Student: The target is an Lrp/AsnC family transcriptional regulator from the TACK group.

Target sequence: MLEAFIAVSVRPSSTTDLKRSFSANEKIKEVFYVTGEFDFLMKVEAANTFELAKIIEGLRSQEGVENTVTFIVLEKLK

Starting minibinder sequence: GREDLRVRTRRRVDPDGSVSVLVEVTDPAGESATNEFRTLFSSAAEALRYAEEILPMAVDIAIDVFLSR

Backbone model:
Amino acid sequence: MLEAFIAVSVRPSSTTDLKRSFSANEKIKEVFYVTGEFDFLMKVEAANTFELAKIIEGLRSQEGVENTVTFIVLEKLK
Amino acid sequence: GREDLRVRTRRRVDPDGSVSVLVEVTDPAGESATNEFRTLFSSAAEALRYAEEILPMAVDIAIDVFLSR
């Protein structure tokens, strides 16, 4: 089981559509519209690196998604 | 296929002290994509150590992201 957080930056004109799309995506455990460098921060879980890669590619292929940054969870402390 | 891909990796220390691992995958046609993985710790030395720890996984993921396109 791999856990990761993915920070996503989006084209401003796509924000409303992407809020709806990300909210409906069952592969995303939690998604937050945030302040700061990125527009969204989301938690994902995958059985292996291949499944995680499919989630990442799915995000990167969506219209309006400009960049993704992945934070691999090394240890869950709580 | 996977064996035809060229992979380049680099590490970048960002202004906020975080360390990014960037993995660029290129196919024989010259198509490429870069995936960014970031570590966030209290020191750059510690962040660099963890970046090296995740590098093999980051490469595997980046290749699979490219092949899933």
């Amino acid at each position: 089981m791999l856990e990761a957080f993915i920070a996503v930056s989006v084209r401003p004109s796509s924000t409303t559509d992407l809020k709806r799309s990300f909210s409906a995506n069952e592969k995303i455990k939690e998604v937050f519209y945030v302040t700061g460098e990125f527009d969204f921060l989301m938690k994902v879980e995958a059985a292996n690196t291949f499944e995680l890669a499919k989630i990442i590619e799915g995000l990167r292929s969506q219209e309006g998604v400009e960049n993704t940054v992945t934070f691999i969870v090394l240890e869950k402390l709580k | 296929g996977r064996e035809d891909l060229r992979v380049r990796t680099r590490r970048r220390v960002d202004p906020d002290g975080s360390v990014s691992v960037l993995v660029e995958v290129t196919d024989p046609a010259g198509e490429s994509a870069t995936n960014e993985f970031r570590t966030l710790f209290s020191s750059a030395a510690e962040a660099l150590r963890y970046a090296e720890e995740i590098l093999p996984m980051a490469v595997d993921i980046a290749i699979d992201v490219f092949l899933s396109r």

Tutor: Nothing here is measured; the structures and the effects on binding are all computed predictions.

Student: Binder F41, in a loop, only grazes target L74. Is the F41Y mutant predicted to strengthen or weaken binding?

Tutor: Neither; predicted binding stays about the same. Tyrosine brushes L74 just as lightly, so its hydroxyl seems to add little. The starting design remains the template, the best design so far.

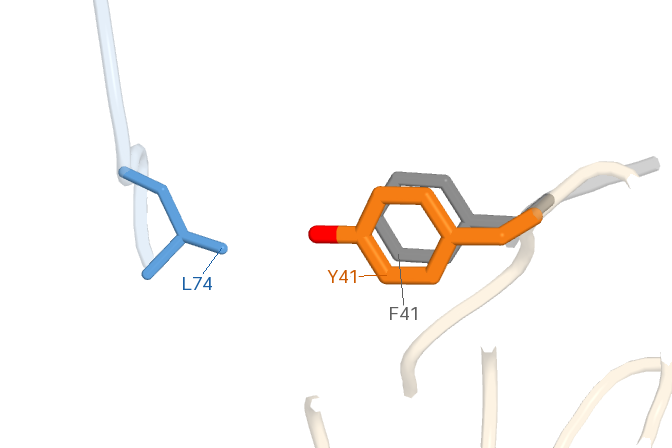
F41Y beside target L74, with the old side chain gray, the new one orange and the target's residues blue. These views use one predicted model apiece and draw its polar contacts as dashes; the text follows the consensus of the predictions, so the two can differ.

Student: Binder P56 lies in the helix, with no lasting target contact. Could P56D weaken the interaction?

Tutor: Yes, it is predicted to. Aspartate makes no lasting contact either, and although binder F41 and I54 now rest against target L74, the contacts don't explain the loss. P56 stays.

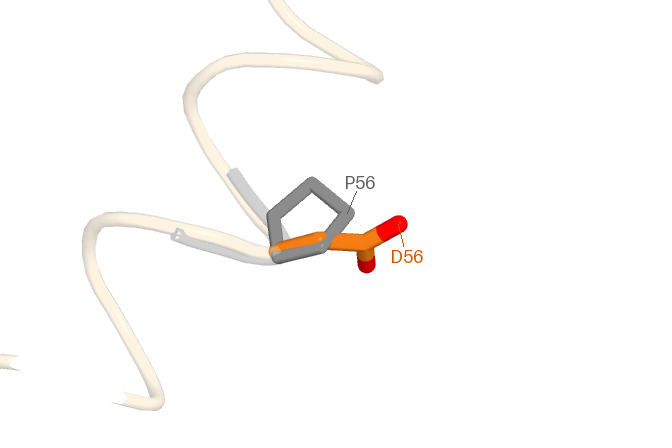
P56D, with no target residue close enough to draw.

Student: Binder R38, on the third strand, forms a salt bridge with target E37, lies against F38, V69 and F71, and shares a backbone hydrogen bond with T70. Suppose R38K is introduced. What happens?

Tutor: Little change in binding is expected. Lysine keeps the backbone bond and the V69 and F71 contacts but loses E37 and F38, which suggests those two are dispensable. The template keeps arginine.

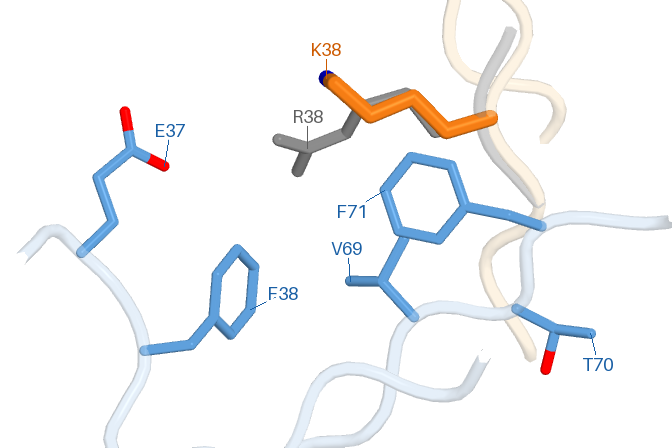
R38K with target E37, F38, V69, T70 and F71.

Student: A58, in the binder's helix, has no consistent partner on the target. How does A58P change affinity?

Tutor: Predicted affinity falls sharply, so A58 stays. The mutant cannot be placed reliably on the target. Proline lacks the amide hydrogen that helical bonding needs, so it may distort this stretch.

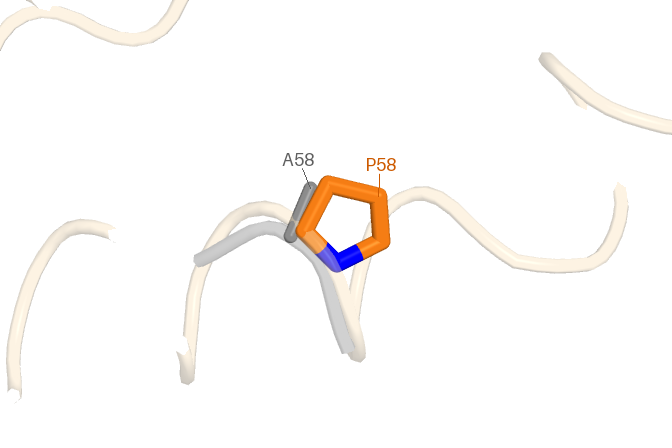
A58P, with no target residue in drawing range.

Student: Binder D60, also helical, makes no stable target contact. Does D60Y strengthen or weaken predicted binding?

Tutor: Neither, and the template is unchanged. Tyrosine finds no steady partner either, so its ring probably sits outside the interface.

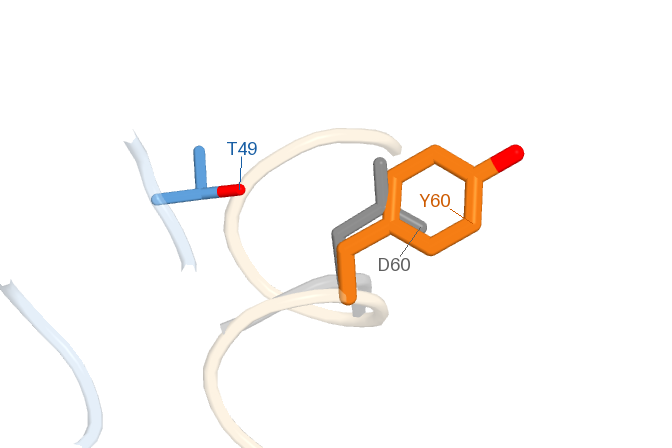
D60Y near target T49.

Student: Binder R38 bridges to target E37 and touches F38 and V69 through F71, while helical binder D64 rests on target F50. Could R38V/D64K weaken the interaction?

Tutor: Yes, weaker binding is predicted, and the pair is dropped. V38 loses E37 and F38 but keeps the rest. K64 still meets F50, and both it and binder D60 gain hydrogen bonds to target T49. Losing the long, positive side chain at 38 may be the cost, but the two effects cannot be separated.

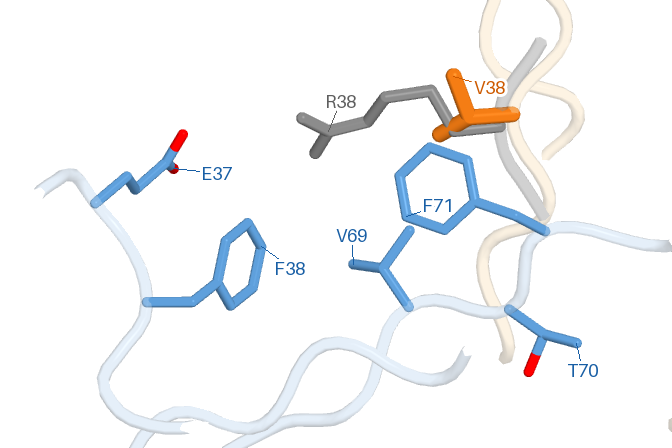
R38V with target E37, F38, V69, T70 and F71.

Student: S68, at the end of the binder's helix, touches target E57. Suppose S68L goes in. What happens to binding?

Tutor: It is predicted to improve. Leucine keeps E57 and reaches target F50, A53 and K54, while binder I61 picks up target L52. The larger, nonpolar side chain probably covers a patch of target helix that serine leaves open, including the carbon stems of K54 and E57. This mutant becomes the template.

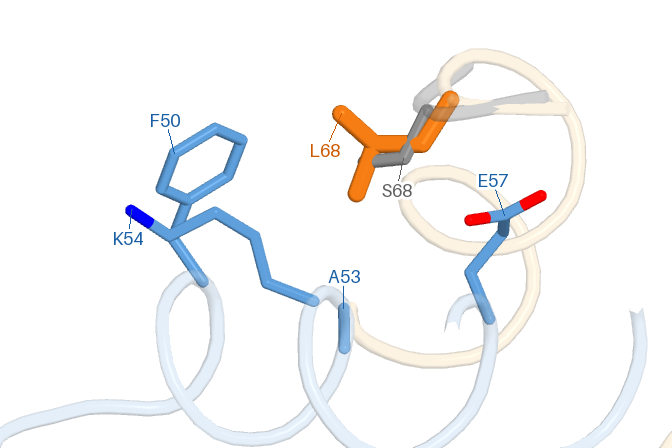
S68L with target F50, A53, K54 and E57.

Student: Binder D64 leans on target F50, and L68 covers F50, A53, K54 and E57. How does D64N/L68M change affinity?

Tutor: Predicted affinity is about level. Methionine covers the same patch, N64 only skims target F50 and A53, and binder D60 gains a hydrogen bond to target T49. Methionine seems a fair substitute for leucine, though the mutations could offset each other. Neither is kept.

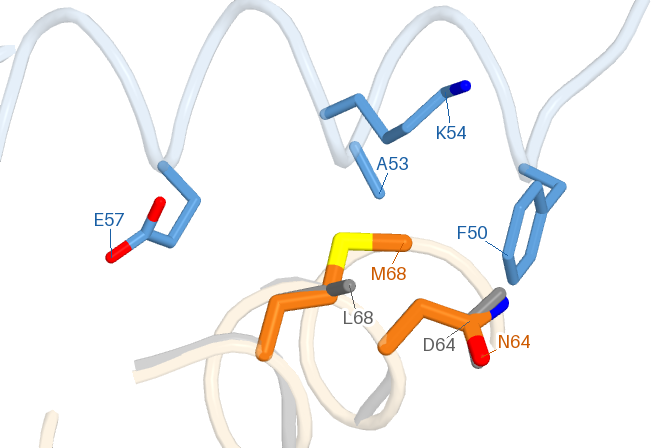
D64N/L68M with target F50, A53, K54 and E57.

Student: R69, the binder's terminal residue, just brushes target E57. Is R69L predicted to strengthen or weaken binding?

Tutor: To weaken it, so R69 stays. Leucine settles against E57, while binder R38 loses target F38. A greasy side chain may suit this chain end, beside an acidic residue, less well than a polar one.

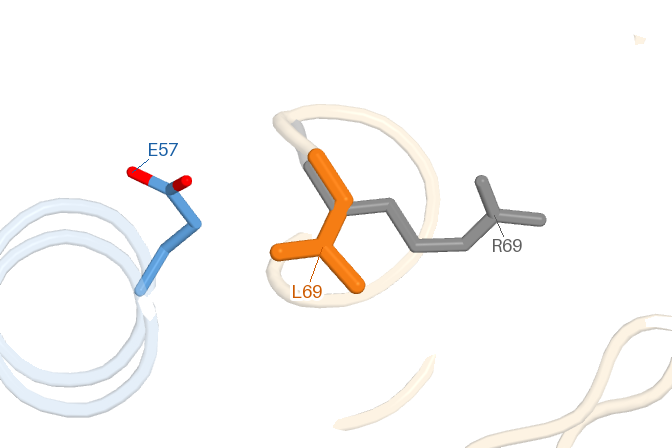
R69L beside target E57.

Student: I61, in the binder's helix, nestles against target T49, L52 and A53. Could I61S weaken the interaction?

Tutor: Yes, the predicted loss is large. Serine scarcely reaches those residues or target I56. Being small and polar, it probably leaves a gap where isoleucine buries nonpolar surface between the helices. I61 stays.

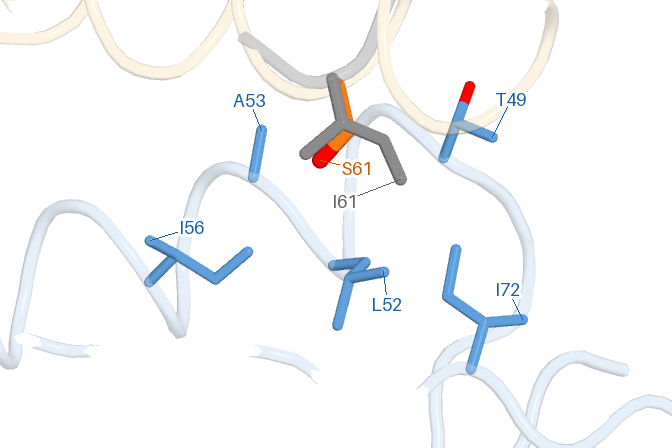
I61S with target T49, L52, A53, I56 and I72.

Student: Binder T34, on the third strand, has a backbone hydrogen bond to target R60, and helical binder V65 sits against target A53, I56 and E57. Suppose T34I/V65K is introduced. What follows?

Tutor: Binding is expected to be far weaker, and both are discarded. No dependable bound arrangement emerges. Forcing a long, charged lysine into valine's largely nonpolar site is a plausible cause, but T34I could contribute.

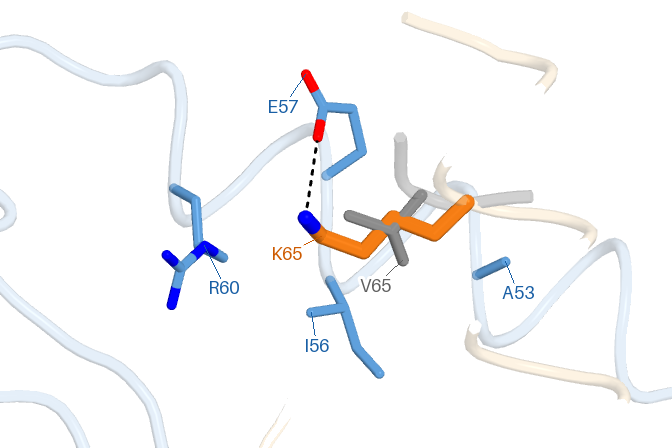
V65K with target A53, I56, E57 and R60.

Student: Binder R38 still pairs with target E37 and contacts F38 and V69 through F71. How does R38Y change affinity?

Tutor: It lowers predicted affinity, so arginine remains. Tyrosine keeps V69, F71 and the backbone bond to T70, but loses E37 and F38. Lysine loses the same contacts without a predicted penalty, so positive charge or flexibility may matter more than the salt bridge itself.

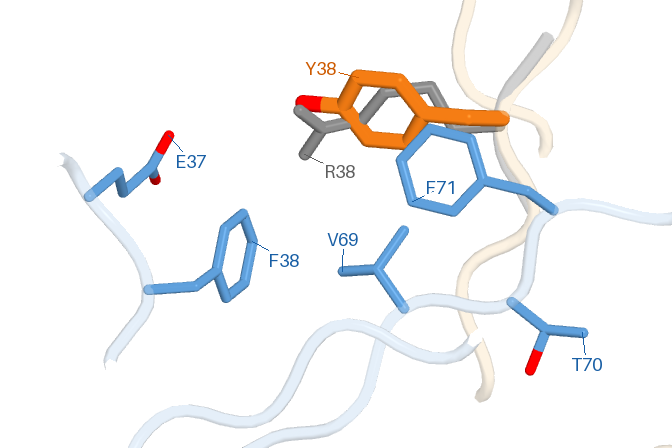
R38Y with target E37, F38, V69, T70 and F71.

Student: F37, on the same binder strand, lies against target T70 and I72. Does F37Y strengthen or weaken predicted binding?

Tutor: It is predicted to weaken it greatly. Tyrosine touches the same residues, so the contacts offer no explanation. Perhaps its hydroxyl is buried without a hydrogen-bond partner. F37 stays.

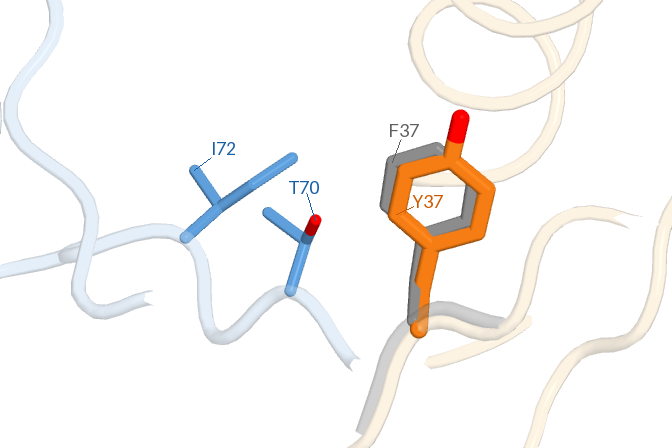
F37Y with target T70 and I72.

Student: In this template, neither binder F41 in the loop nor L48 in the helix holds a contact with the target. Could F41G/L48K weaken the interaction?

Tutor: Unlikely; it is predicted to strengthen it greatly, and this mutant becomes the template. Neither new residue engages the target, so the cause is unclear. Glycine might relax the loop, or lysine might suit the helix surface, but neither can be credited alone.

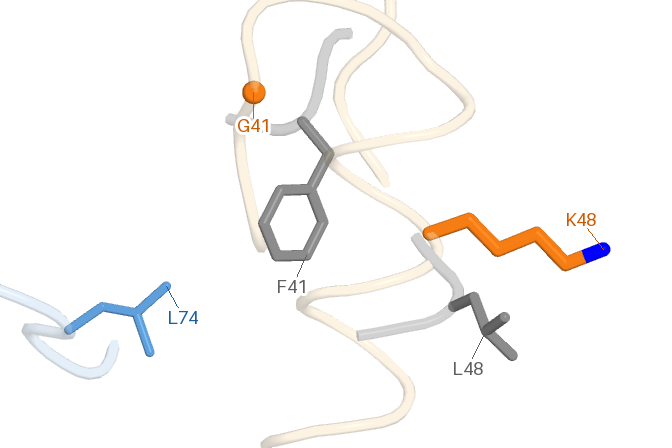
F41G/L48K with target L74.

Student: D14, on the binder's first strand, has no regular target contact. Suppose D14N is added. What happens to binding?

Tutor: It is expected to improve, and D14N joins the template. Asparagine has no regular contact either, so any benefit seems indirect, perhaps from removing a negative charge.

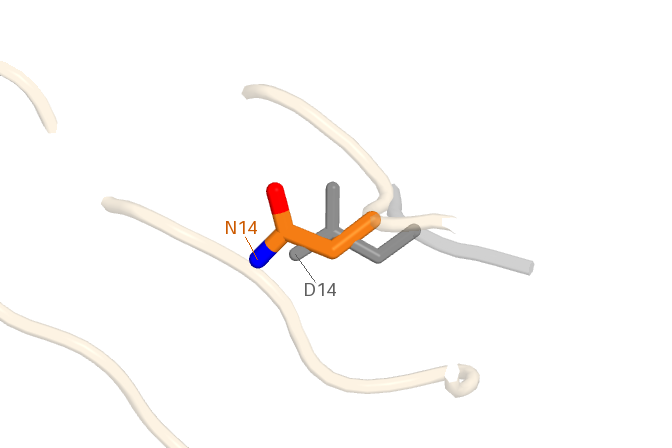
D14N, with no target residue near enough to show.

Student: Binder R69 still only grazes target E57. How does R69N change affinity?

Tutor: Predicted affinity hardly moves, and R69 is retained. Asparagine grazes E57 too. Set beside the leucine mutant, this suggests that polarity matters more here than positive charge.

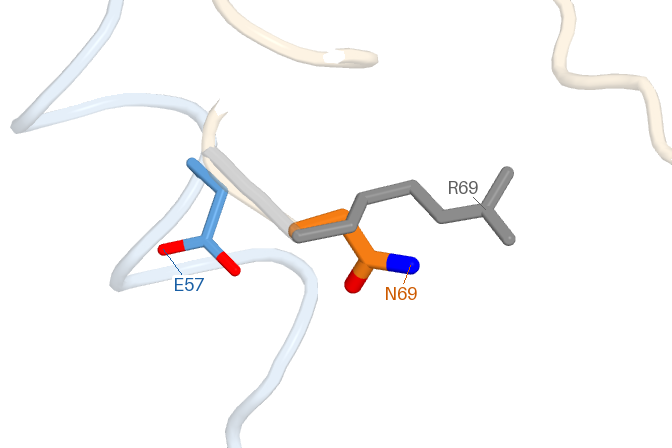
R69N beside target E57.

Student: Binder E36, on the third strand, touches target V69 and bonds backbone to backbone with T70. Binder L68 covers target F50, A53, K54 and E57. Is E36M/L68R predicted to strengthen or weaken binding?

Tutor: To weaken it severely. M36 keeps both contacts, though binder R38 loses V69. R68 gains a salt bridge with E57, but gives up F50 and A53 and brings its charge close to the positive K54. Lost nonpolar cover and repulsion may outweigh the bridge, although E36M could share the blame. The template stands.

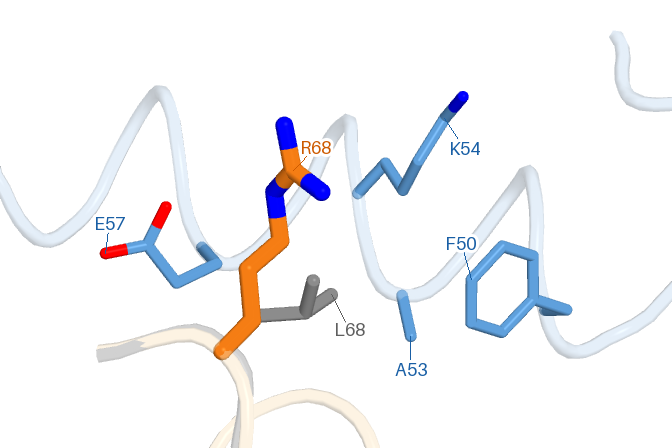
L68R with target F50, A53, K54 and E57.

Student: Y50, in the binder's helix, rests on target L74. Could Y50W weaken the interaction?

Tutor: Unlikely; predicted binding stays similar. Tryptophan also rests on L74, while binder I54 loses its contact with target I72. The larger ring seems to bring no net benefit, and Y50 stays.

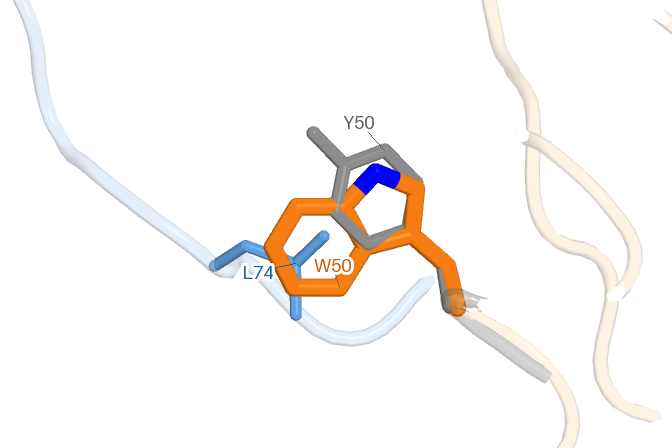
Y50W beside target L74.

Student: Suppose Y50N replaces that same tyrosine against target L74. What happens to binding?

Tutor: Little change is predicted, and the template is kept. Asparagine still meets L74, so an aromatic ring appears unnecessary here.

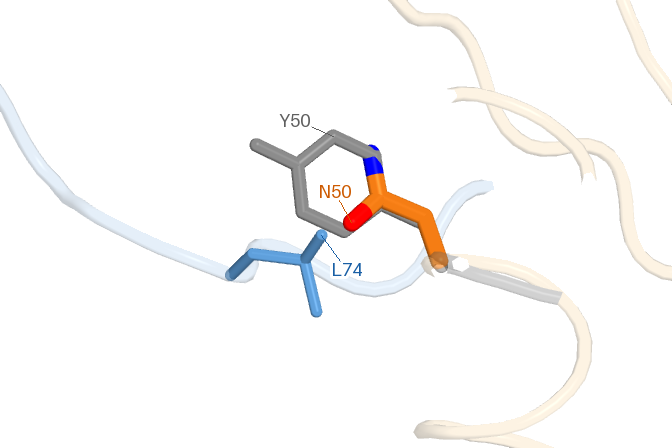
Y50N beside target L74.

Student: Which design comes out best overall?

Tutor: The one carrying D14N/F41G/L48K/S68L. It is predicted to bind far better than the start, and its interface is modelled with confidence.

Final sequence: GREDLRVRTRRRVNPDGSVSVLVEVTDPAGESATNEFRTLGSSAAEAKRYAEEILPMAVDIAIDVFLLR

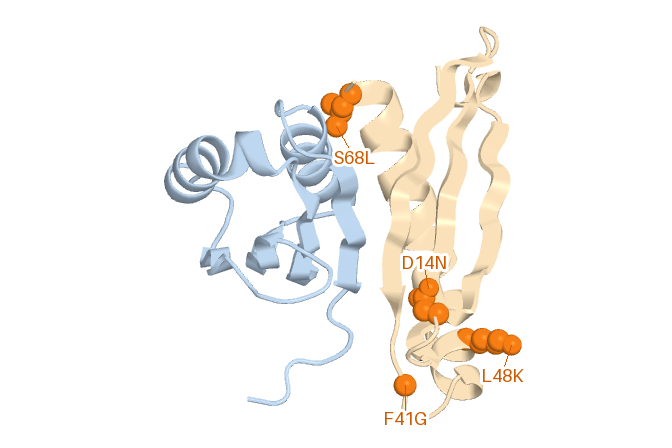
The whole final complex, with the target pale blue, the binder pale orange and side chains that differ from the start as orange spheres.

Student: What does this target want from a binder?

Tutor: The predictions favor a strand and a helix working together. On the strand, binder E36 and R38 make backbone hydrogen bonds with target T70, and binder T34 makes one to target R60. Position 37 prefers phenylalanine to tyrosine, and 38 does best with a long, positive side chain.

On the helix, they favor nonpolar residues. Binder I61 and V65 lie along the target helix between T49 and E57, and leucine at 68, or perhaps methionine, extends that cover over target F50 and K54. Binder I54 and M57 meet target I72, though no mutant probes them. Binder positions 50 and 60 tolerate the changes tried, and 69 fares better polar. Away from the interface, the predictions favor N14 and the G41/K48 pair, for uncertain reasons.

They disfavor proline at 58, aspartate at 56, serine at 61, tyrosine at 37 or 38, and leucine at 69. Positive charges at 65 and 68 also look best avoided, though that evidence comes only from double mutants.